# Fitting a helical minibinder to serine O-acetyltransferase

The target, serine O-acetyltransferase from Bifidobacterium adolescentis: MRNIIKCLFIRQVRAETYCKIISRCNRNGVLKKLAIWRLATAYHILISPETKILGRIILPHPQNIVLGRGAVVEDNVTIYQDVTVGVRSFDEAKGFATPRYPVLCSGACIFAGAKIIGGIRVGNKAIVGCNAVVTHDVEDRTVVAGVPAKDIRKIVER

The starting minibinder, 83 residues long: SDADDLRAFRRRTRRLARRLGFSPREQRQAARAMDSEARESLAELSRIASGEALRRMKRIIFRALDELVREMLEIAIEEARRQ

Structure prediction before any mutation:
């Protein structure tokens, strides 16, 4: 059954649609700026013009999310509320290092309150537990949790 | 006036939805939803600009809102095909 109005009325789907519009814009035109602005004002979702959204983002609770400058979000990434994805701004503010940006790989799921900090890779279909602080690469299909985040287990797919 | 611009925007939204094959009910629902987006956008603009700058921004915002409507409706069609 088609629910053609989902993107227009359902808060989650509308926020996801704005992200999809951003991913389709190949330049910083007015449409992209409008989508970024509306996400910020209506949802408190902050996306930099330099954030690279490469596919579909799934937002079960679309609020209080930061996708920082230069972050890369691949396809079918799930991001819950209160998630921050950013570089170590301390280093960038001081100008000590070439910035490396976080990459959220396809199918990753970032649970509520998680902080993904630094130029790290969260691997394909990895799971980041609630309120985890992730400062090291996460391997594909790996569950991490805690502060600092540690591997809990591997996800076995048959 | 803003009221006239919003009425014209709602009409353009309905016409586009009709051209894209949406039902009359869906056309009205799209117009209502996008009217809400337009009103919120105008309210936000009014907080950050005034005078001639605001008038220029309003013209730009309605062009952008028309593009937004097209993209949202096309995405809605794509999502319906996936289901």
């Amino acid at each position: 059954m088609r629910n053609i109005i989902k993107c227009l009325f359902i808060r989650q789907v509308r926020a996801e649609t704005y992200c999809k519009i951003i991913s389709r814009c190949n330049r910083n035109g007015v449409l992209k700026k409008l989508a970024i602005w509306r996400l910020a004002t209506a949802y408190h979702i902050l996306i930099s013009p330099e954030t690279k959204i490469l596919g579909r983002i799934i937002l079960p609770h679309p609020q209080n999310i930061v996708l920082g400058r230069g972050a890369v979000v691949e396809d079918n990434v799930t991001i819950y509320q209160d998630v921050t994805v950013g570089v170590r701004s301390f280093d960038e503010a001081k100008g000590f290092a070439t910035p490396r940006y976080p990459v959220l790989c396809s199918g990753a799921c970032i649970f509520a309150g998680a902080k993904i900090i630094g130029g790290i890779r969260v691997g394909n279909k990895a799971i980041v537990g609630c309120n985890a602080v992730v400062t090291h690469d996460v391997e594909d299909r790996t569950v991490v949790a805690g502060v600092p985040a540690k591997d809990i287990r591997k996800i076995v797919e048959r | 006036s803003d009221a006239d611009d919003l009425r014209a925007f709602r009409r353009r939204t309905r016409r586009l939805a009709r051209r894209l094959g949406f039902s009359p009910r869906e056309q009205r629902q799209a117009a209502r939803a996008m009217d809400s987006e337009a009103r919120e956008s105008l309210a936000e603009l009014s907080r950050i600009a005034s005078g001639e700058a605001l008038r220029r921004m309003k013209r730009i915002i309605f062009r952008a809102l028309d593009e937004l409507v097209r993209e949202m409706l096309e995405i809605a069609i794509e999502e319906a095909r996936r289901q």

The site is a mostly helical surface near the target's N terminus. Its hydrophobic residues include I5, L8, F9, Y18, I21, L31, L34 and W37, with the basic R14, K20, R24 and R38 among them. The binder's helix 2 runs past the target's I5, F9, R38 and W37, while helix 3 lies across L34, L31 and I21.

All structures and binding effects here come from computation, not experiment. Each step makes substitutions in the parent, the best design so far, and is compared with it.

## Helix 3 near target L31

Step 1 is V69→A, which is predicted to bind more tightly. Neither valine nor alanine keeps steady contact with the target, so the effect is probably indirect. Binder E71 now reaches target L31 and binder I75 reaches I21, while binder I60 leaves V30. A smaller side chain may let helix 3 settle differently. A69 is carried forward.

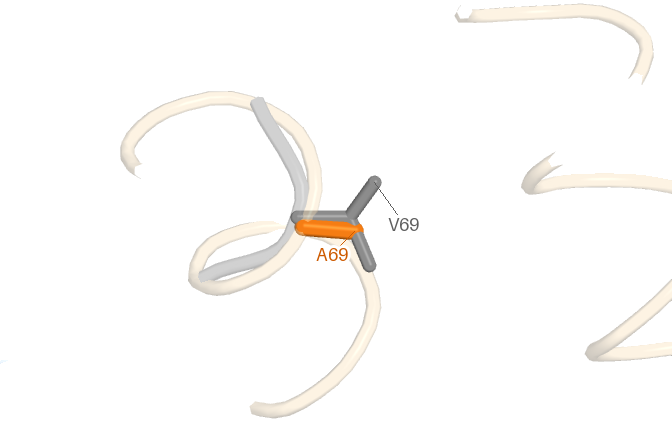
V69→A, with the old side chain gray and the new one orange; target residues, blue in these close-ups, are too distant to appear here. The close-ups each come from a single predicted structure, whose polar contacts are dashed; only those that persist from model to model count as bonds in the text.

In step 2, E67→F underperforms badly in silico. The glutamate rests against target L31, whereas the phenylalanine only grazes L31 and I21. Binder A64, E71 and I75 each lose a contact too. A ring beside a hydrophobic patch sounds attractive, but this one seems unable to seat itself.

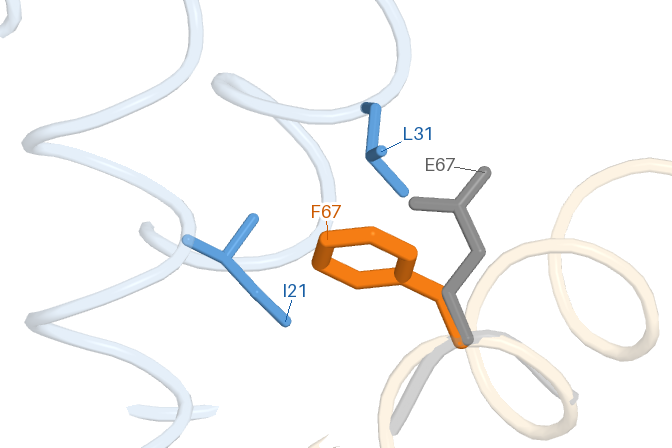
E67→F beside target I21 and L31, with the old binder laid onto the new pose.

## Helix 2 at target W37 and I5

L45→N, step 3, is predicted to bind much more weakly. Both side chains merely brush target W37, but binder I61 loses its hold on L34 and W37. The leucine may support the hydrophobic packing between the binder's helices, a job that suits a polar amide poorly.

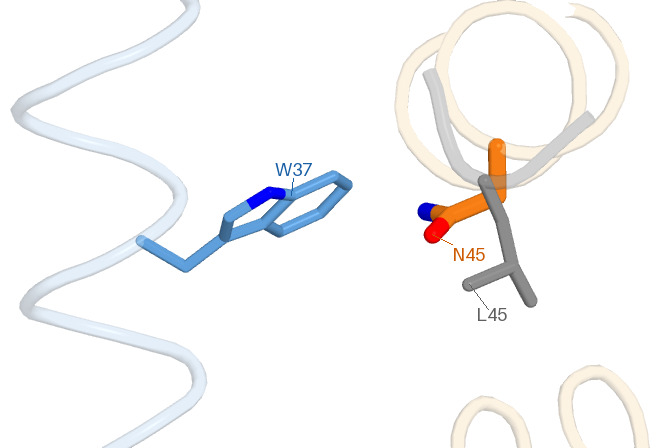
L45→N next to target W37.

Step 4, S41→E, also falls far below the parent in silico. The small serine sits against target W37. Glutamate instead touches L34 and forms a salt bridge with R38, while binder I61 loses L34 and W37 and binder E44 loses T41. The new charge pair apparently cannot repay the disturbed packing.

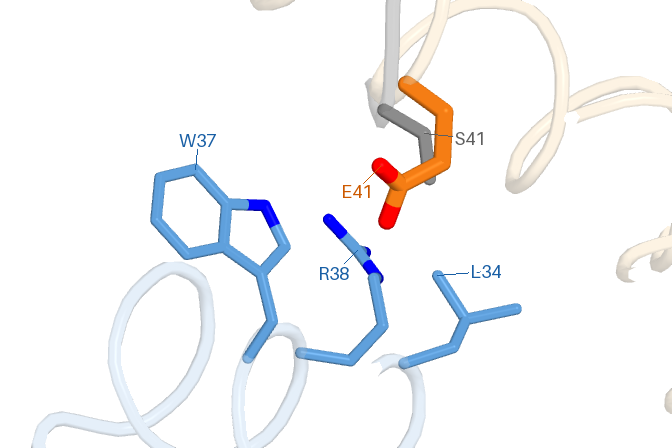
S41→E among target L34, W37 and R38.

With E26→D in step 5, predicted binding hardly changes. Both acids lie against target I5, so the shorter one seems to serve equally well. The parent keeps E26.

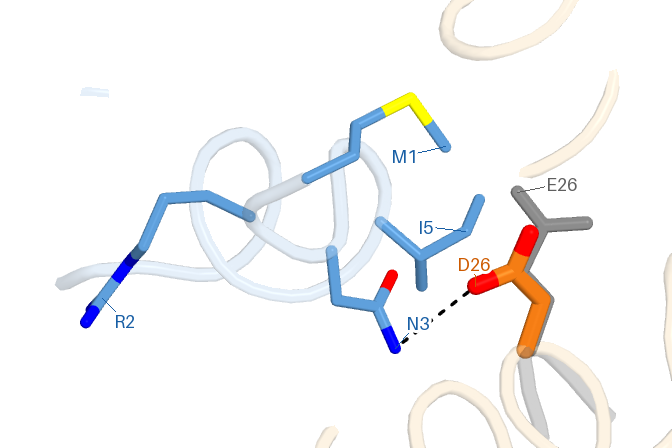
E26→D near target M1, R2, N3 and I5.

## Around target K20 and R38

Step 6 tries I75→Y, and the design underperforms in silico. Isoleucine nestles against target T17, K20 and I21, while tyrosine trades these for V13. Binder L68 also loses L31 and L34, which suggests that the larger ring unsettles helix 3 well beyond its own position.

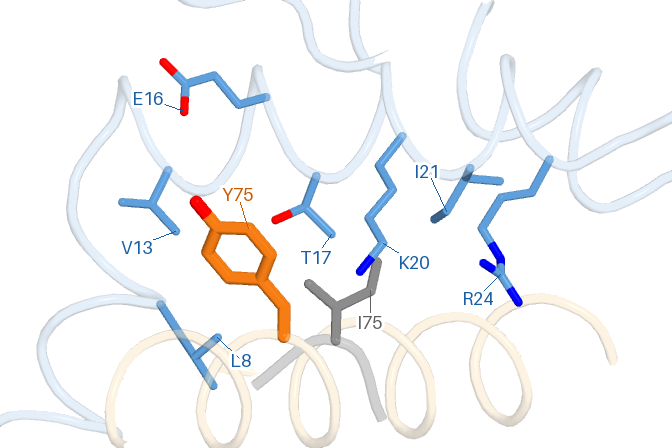
I75→Y with target V13, T17, K20, I21 and their neighbors.

Weaker binding is predicted for step 7, E40→D. Aspartate keeps the salt bridge to target R38, but binder A64 loses V30 and L34, and binder E78 loses its bridge to K20. The local contacts do not explain these distant losses.

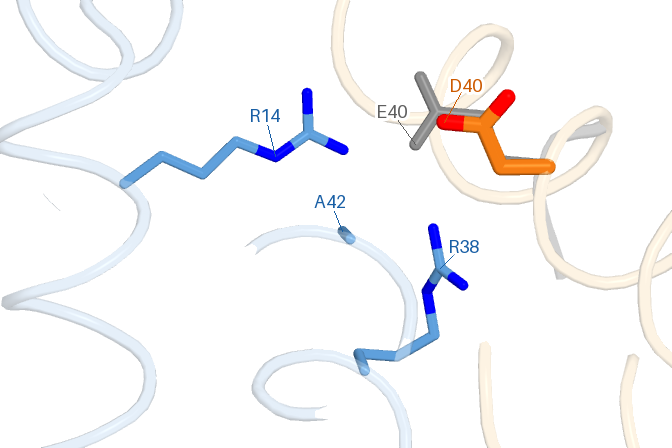
E40→D near target R14, R38 and A42.

Step 8 combines E40→W/I61→L/E78→Q and is predicted to bind far more weakly. Tryptophan lies against target R38 and T41 in place of the salt bridge. Leucine barely reaches L34, where isoleucine engages both L34 and W37. Glutamine gives up the bridges to K20 and R24. Any of these could contribute, and the step cannot separate them.

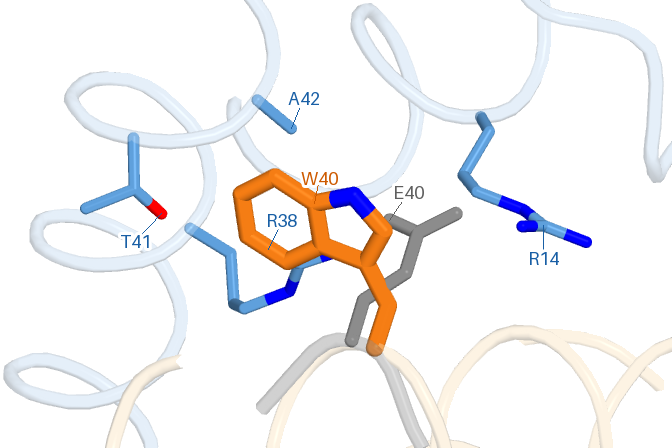
E40→W with target R14, R38, T41 and A42.

## The patch between target L8 and I21

M72→F, step 9, outperforms the parent in silico. Methionine touches target F9 and T17, while phenylalanine fits among L8, R14, T17, Y18 and I21. A broad, rigid ring plausibly fills this largely nonpolar hollow better than a thin, flexible chain. F72 joins A69 in the parent.

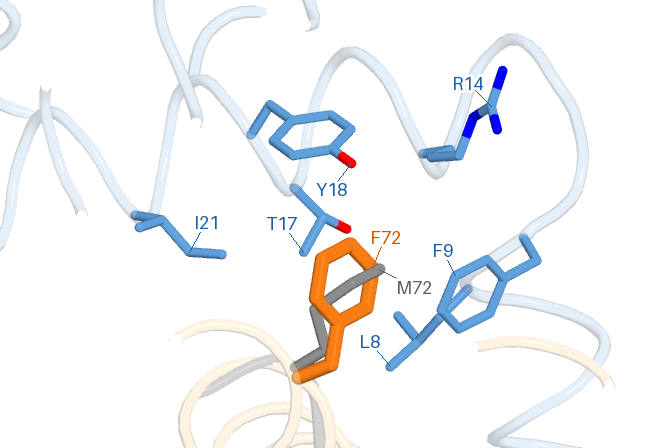
M72→F amid target L8, F9, R14, T17, Y18 and I21.

For step 10, E40→Q/L68→M/I75→R, the prediction is much weaker binding. Glutamine replaces the salt bridges to target R14 and R38 with a hydrogen bond to R38. Methionine keeps Y18 but lets go of L31 and L34. Arginine leaves T17, K20 and I21 for V13 and a bridge to E16. Lost hydrophobic packing is a likely cause, though no single substitution can be blamed.

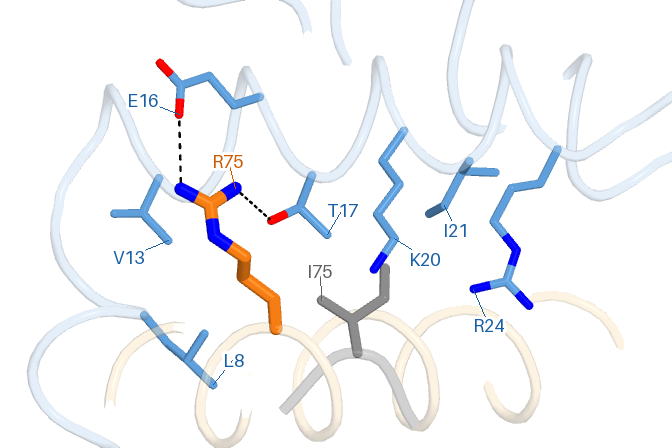
I75→R with target V13, E16, T17, K20, I21 and nearby residues.

A76→M leaves predicted binding about where it was in step 11. Alanine touches target I4, and methionine extends to I5, L8 and V13 as well. The extra contact brings no clear benefit, perhaps because ordering a flexible side chain has a cost. A76 stays.

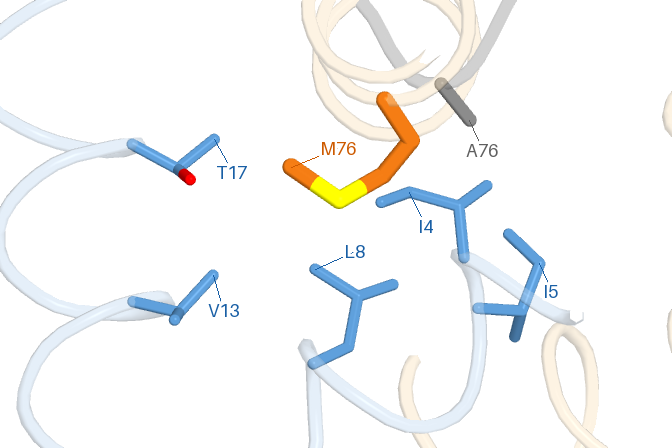
A76→M near target I4, I5, L8, V13 and T17.

## Polar side chains facing target R38 and L31

Step 12, S41→D, underperforms in silico. Like glutamate before it, aspartate pairs with target R38 and abandons W37, and binder I61 again loses L34 and W37. Both results suggest that an acid here is drawn toward the arginine at the expense of the hydrophobic contacts.

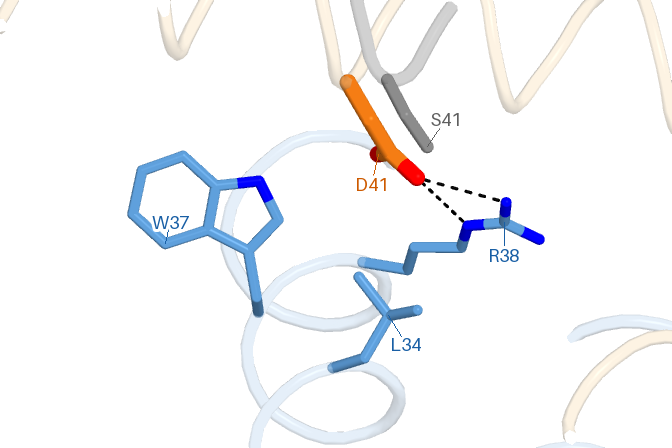
S41→D among target L34, W37 and R38.

Tighter binding is predicted for step 13, A33→G/E67→Q/E71→A. Glycine retains only a faint contact with target F9, glutamine stays against L31, and alanine keeps I21 but releases L31. Binder R25 and Q29 gain hydrogen bonds to target N3. Removing two charges beside a hydrophobic surface may help, but the credit belongs to the set. All three are carried forward.

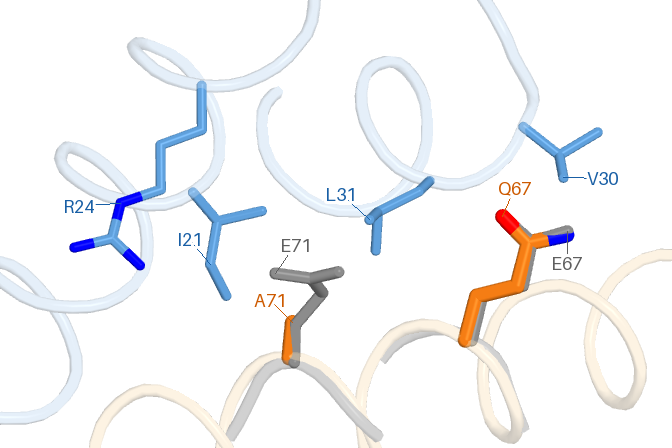
E71→A and E67→Q with target I21, R24, V30 and L31.

In step 14, E40→N performs about as well as the parent in silico. Asparagine loses the salt bridges to target R14 and R38 and only skims R38. Those bridges therefore look dispensable in this parent, and charge alone cannot explain the results at position 40. E40 is retained.

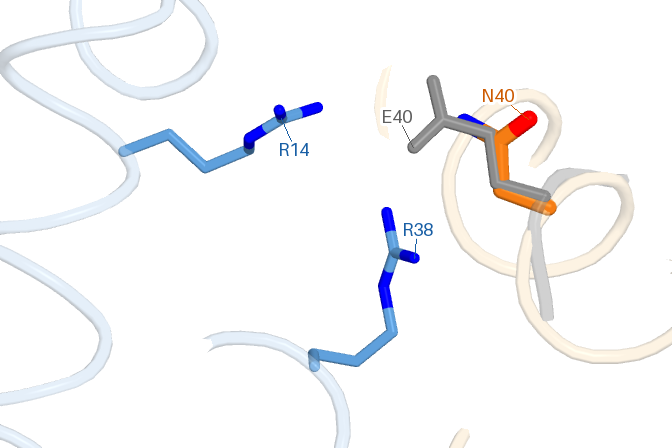
E40→N beside target R14 and R38.

Step 15, F22→V/E40→D/Q67→W, is predicted to bind more weakly. Valine touches target I4 where phenylalanine touches I5, aspartate loses the arginine bridges, and tryptophan scarcely meets L31. The hydrogen bonds to target N3 also disappear. Both E40→D and a ring at 67 underperformed alone in earlier parents, but their shares here are unknown.

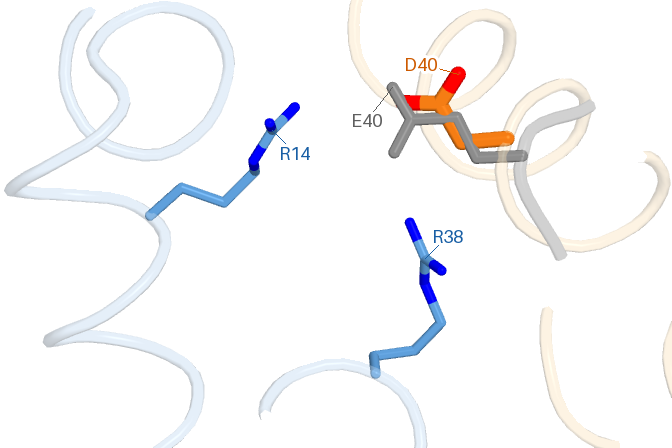
E40→D beside target R14 and R38.

## Helix 2 across target R14 and Y18

E37→Q makes little predicted difference in step 16. Glutamate bridges to target R14 and R38 and hydrogen-bonds to Y18. Glutamine hydrogen-bonds to Y18 and R38, so a neutral polar group appears able to stand in for the acid. The parent is unchanged.

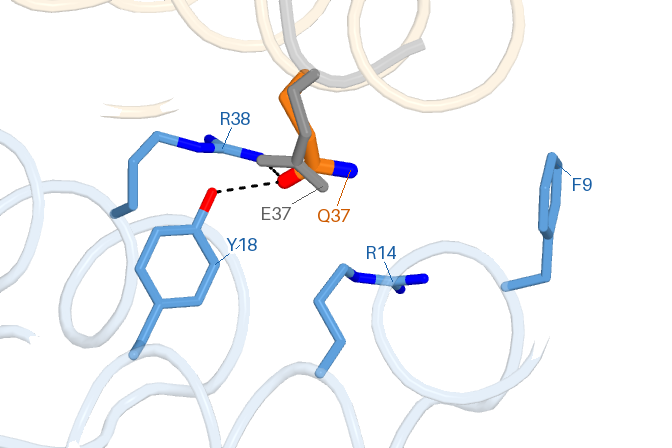
E37→Q with target F9, R14, Y18 and R38.

Step 17 makes E26→F/M34→Q/E37→V, which underperforms by a wide margin in silico. Phenylalanine adds target L8 to the I5 contact, but glutamine gives up F9 and only grazes Y18. Valine touches R38 yet cannot make the glutamate's polar bonds. The pose shifts and the hydrogen bonds to target N3 are lost. Stripping the polar partner from R14, Y18 and R38 may matter, though that substitution is not isolated.

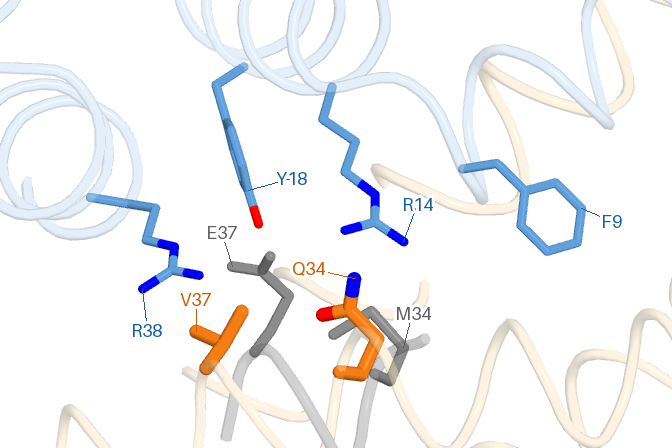
E37→V and M34→Q with target F9, R14, Y18 and R38.

## What this target wants

The best design comes from step 13 and carries A33→G/E67→Q/V69→A/E71→A/M72→F. It is predicted to bind far more tightly than the start, with a confidently modelled interface.

Its sequence: SDADDLRAFRRRTRRLARRLGFSPREQRQAARGMDSEARESLAELSRIASGEALRRMKRIIFRALDQLARAFLEIAIEEARRQ

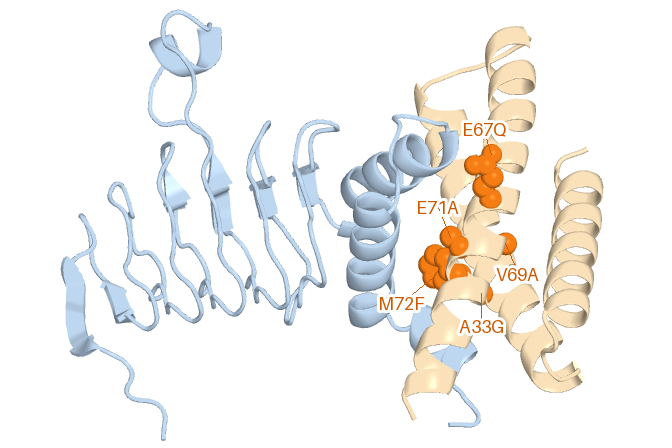
The final complex, with the target pale blue, the binder pale orange and the side chains that differ from the start as orange spheres.

The predictions favor a well-fitted hydrophobic strip on the binder's helix 3. I61, A64, L65 and L68 cover the target surface around L34, phenylalanine at 72 fills the hollow by Y18, and a compact isoleucine at 75 meets K20 and I21. Alanine is preferred to valine at 69, away from the target. Neutral Q67 and A71 do well, though they are only tested together with G33.

On the binder's helix 2, the predictions favor a small serine at 41 and a hydrophobic leucine at 45, both beside target W37. Position 37 accepts glutamate or glutamine as a polar partner for target Y18 and R38. Position 40 accepts glutamate or asparagine, while aspartate fares worse.

The modelled results argue against acids at binder position 41, asparagine at 45, and bulky rings at 67 or 75. Against this target, a new salt bridge is not favored when it costs packing around L34 and W37.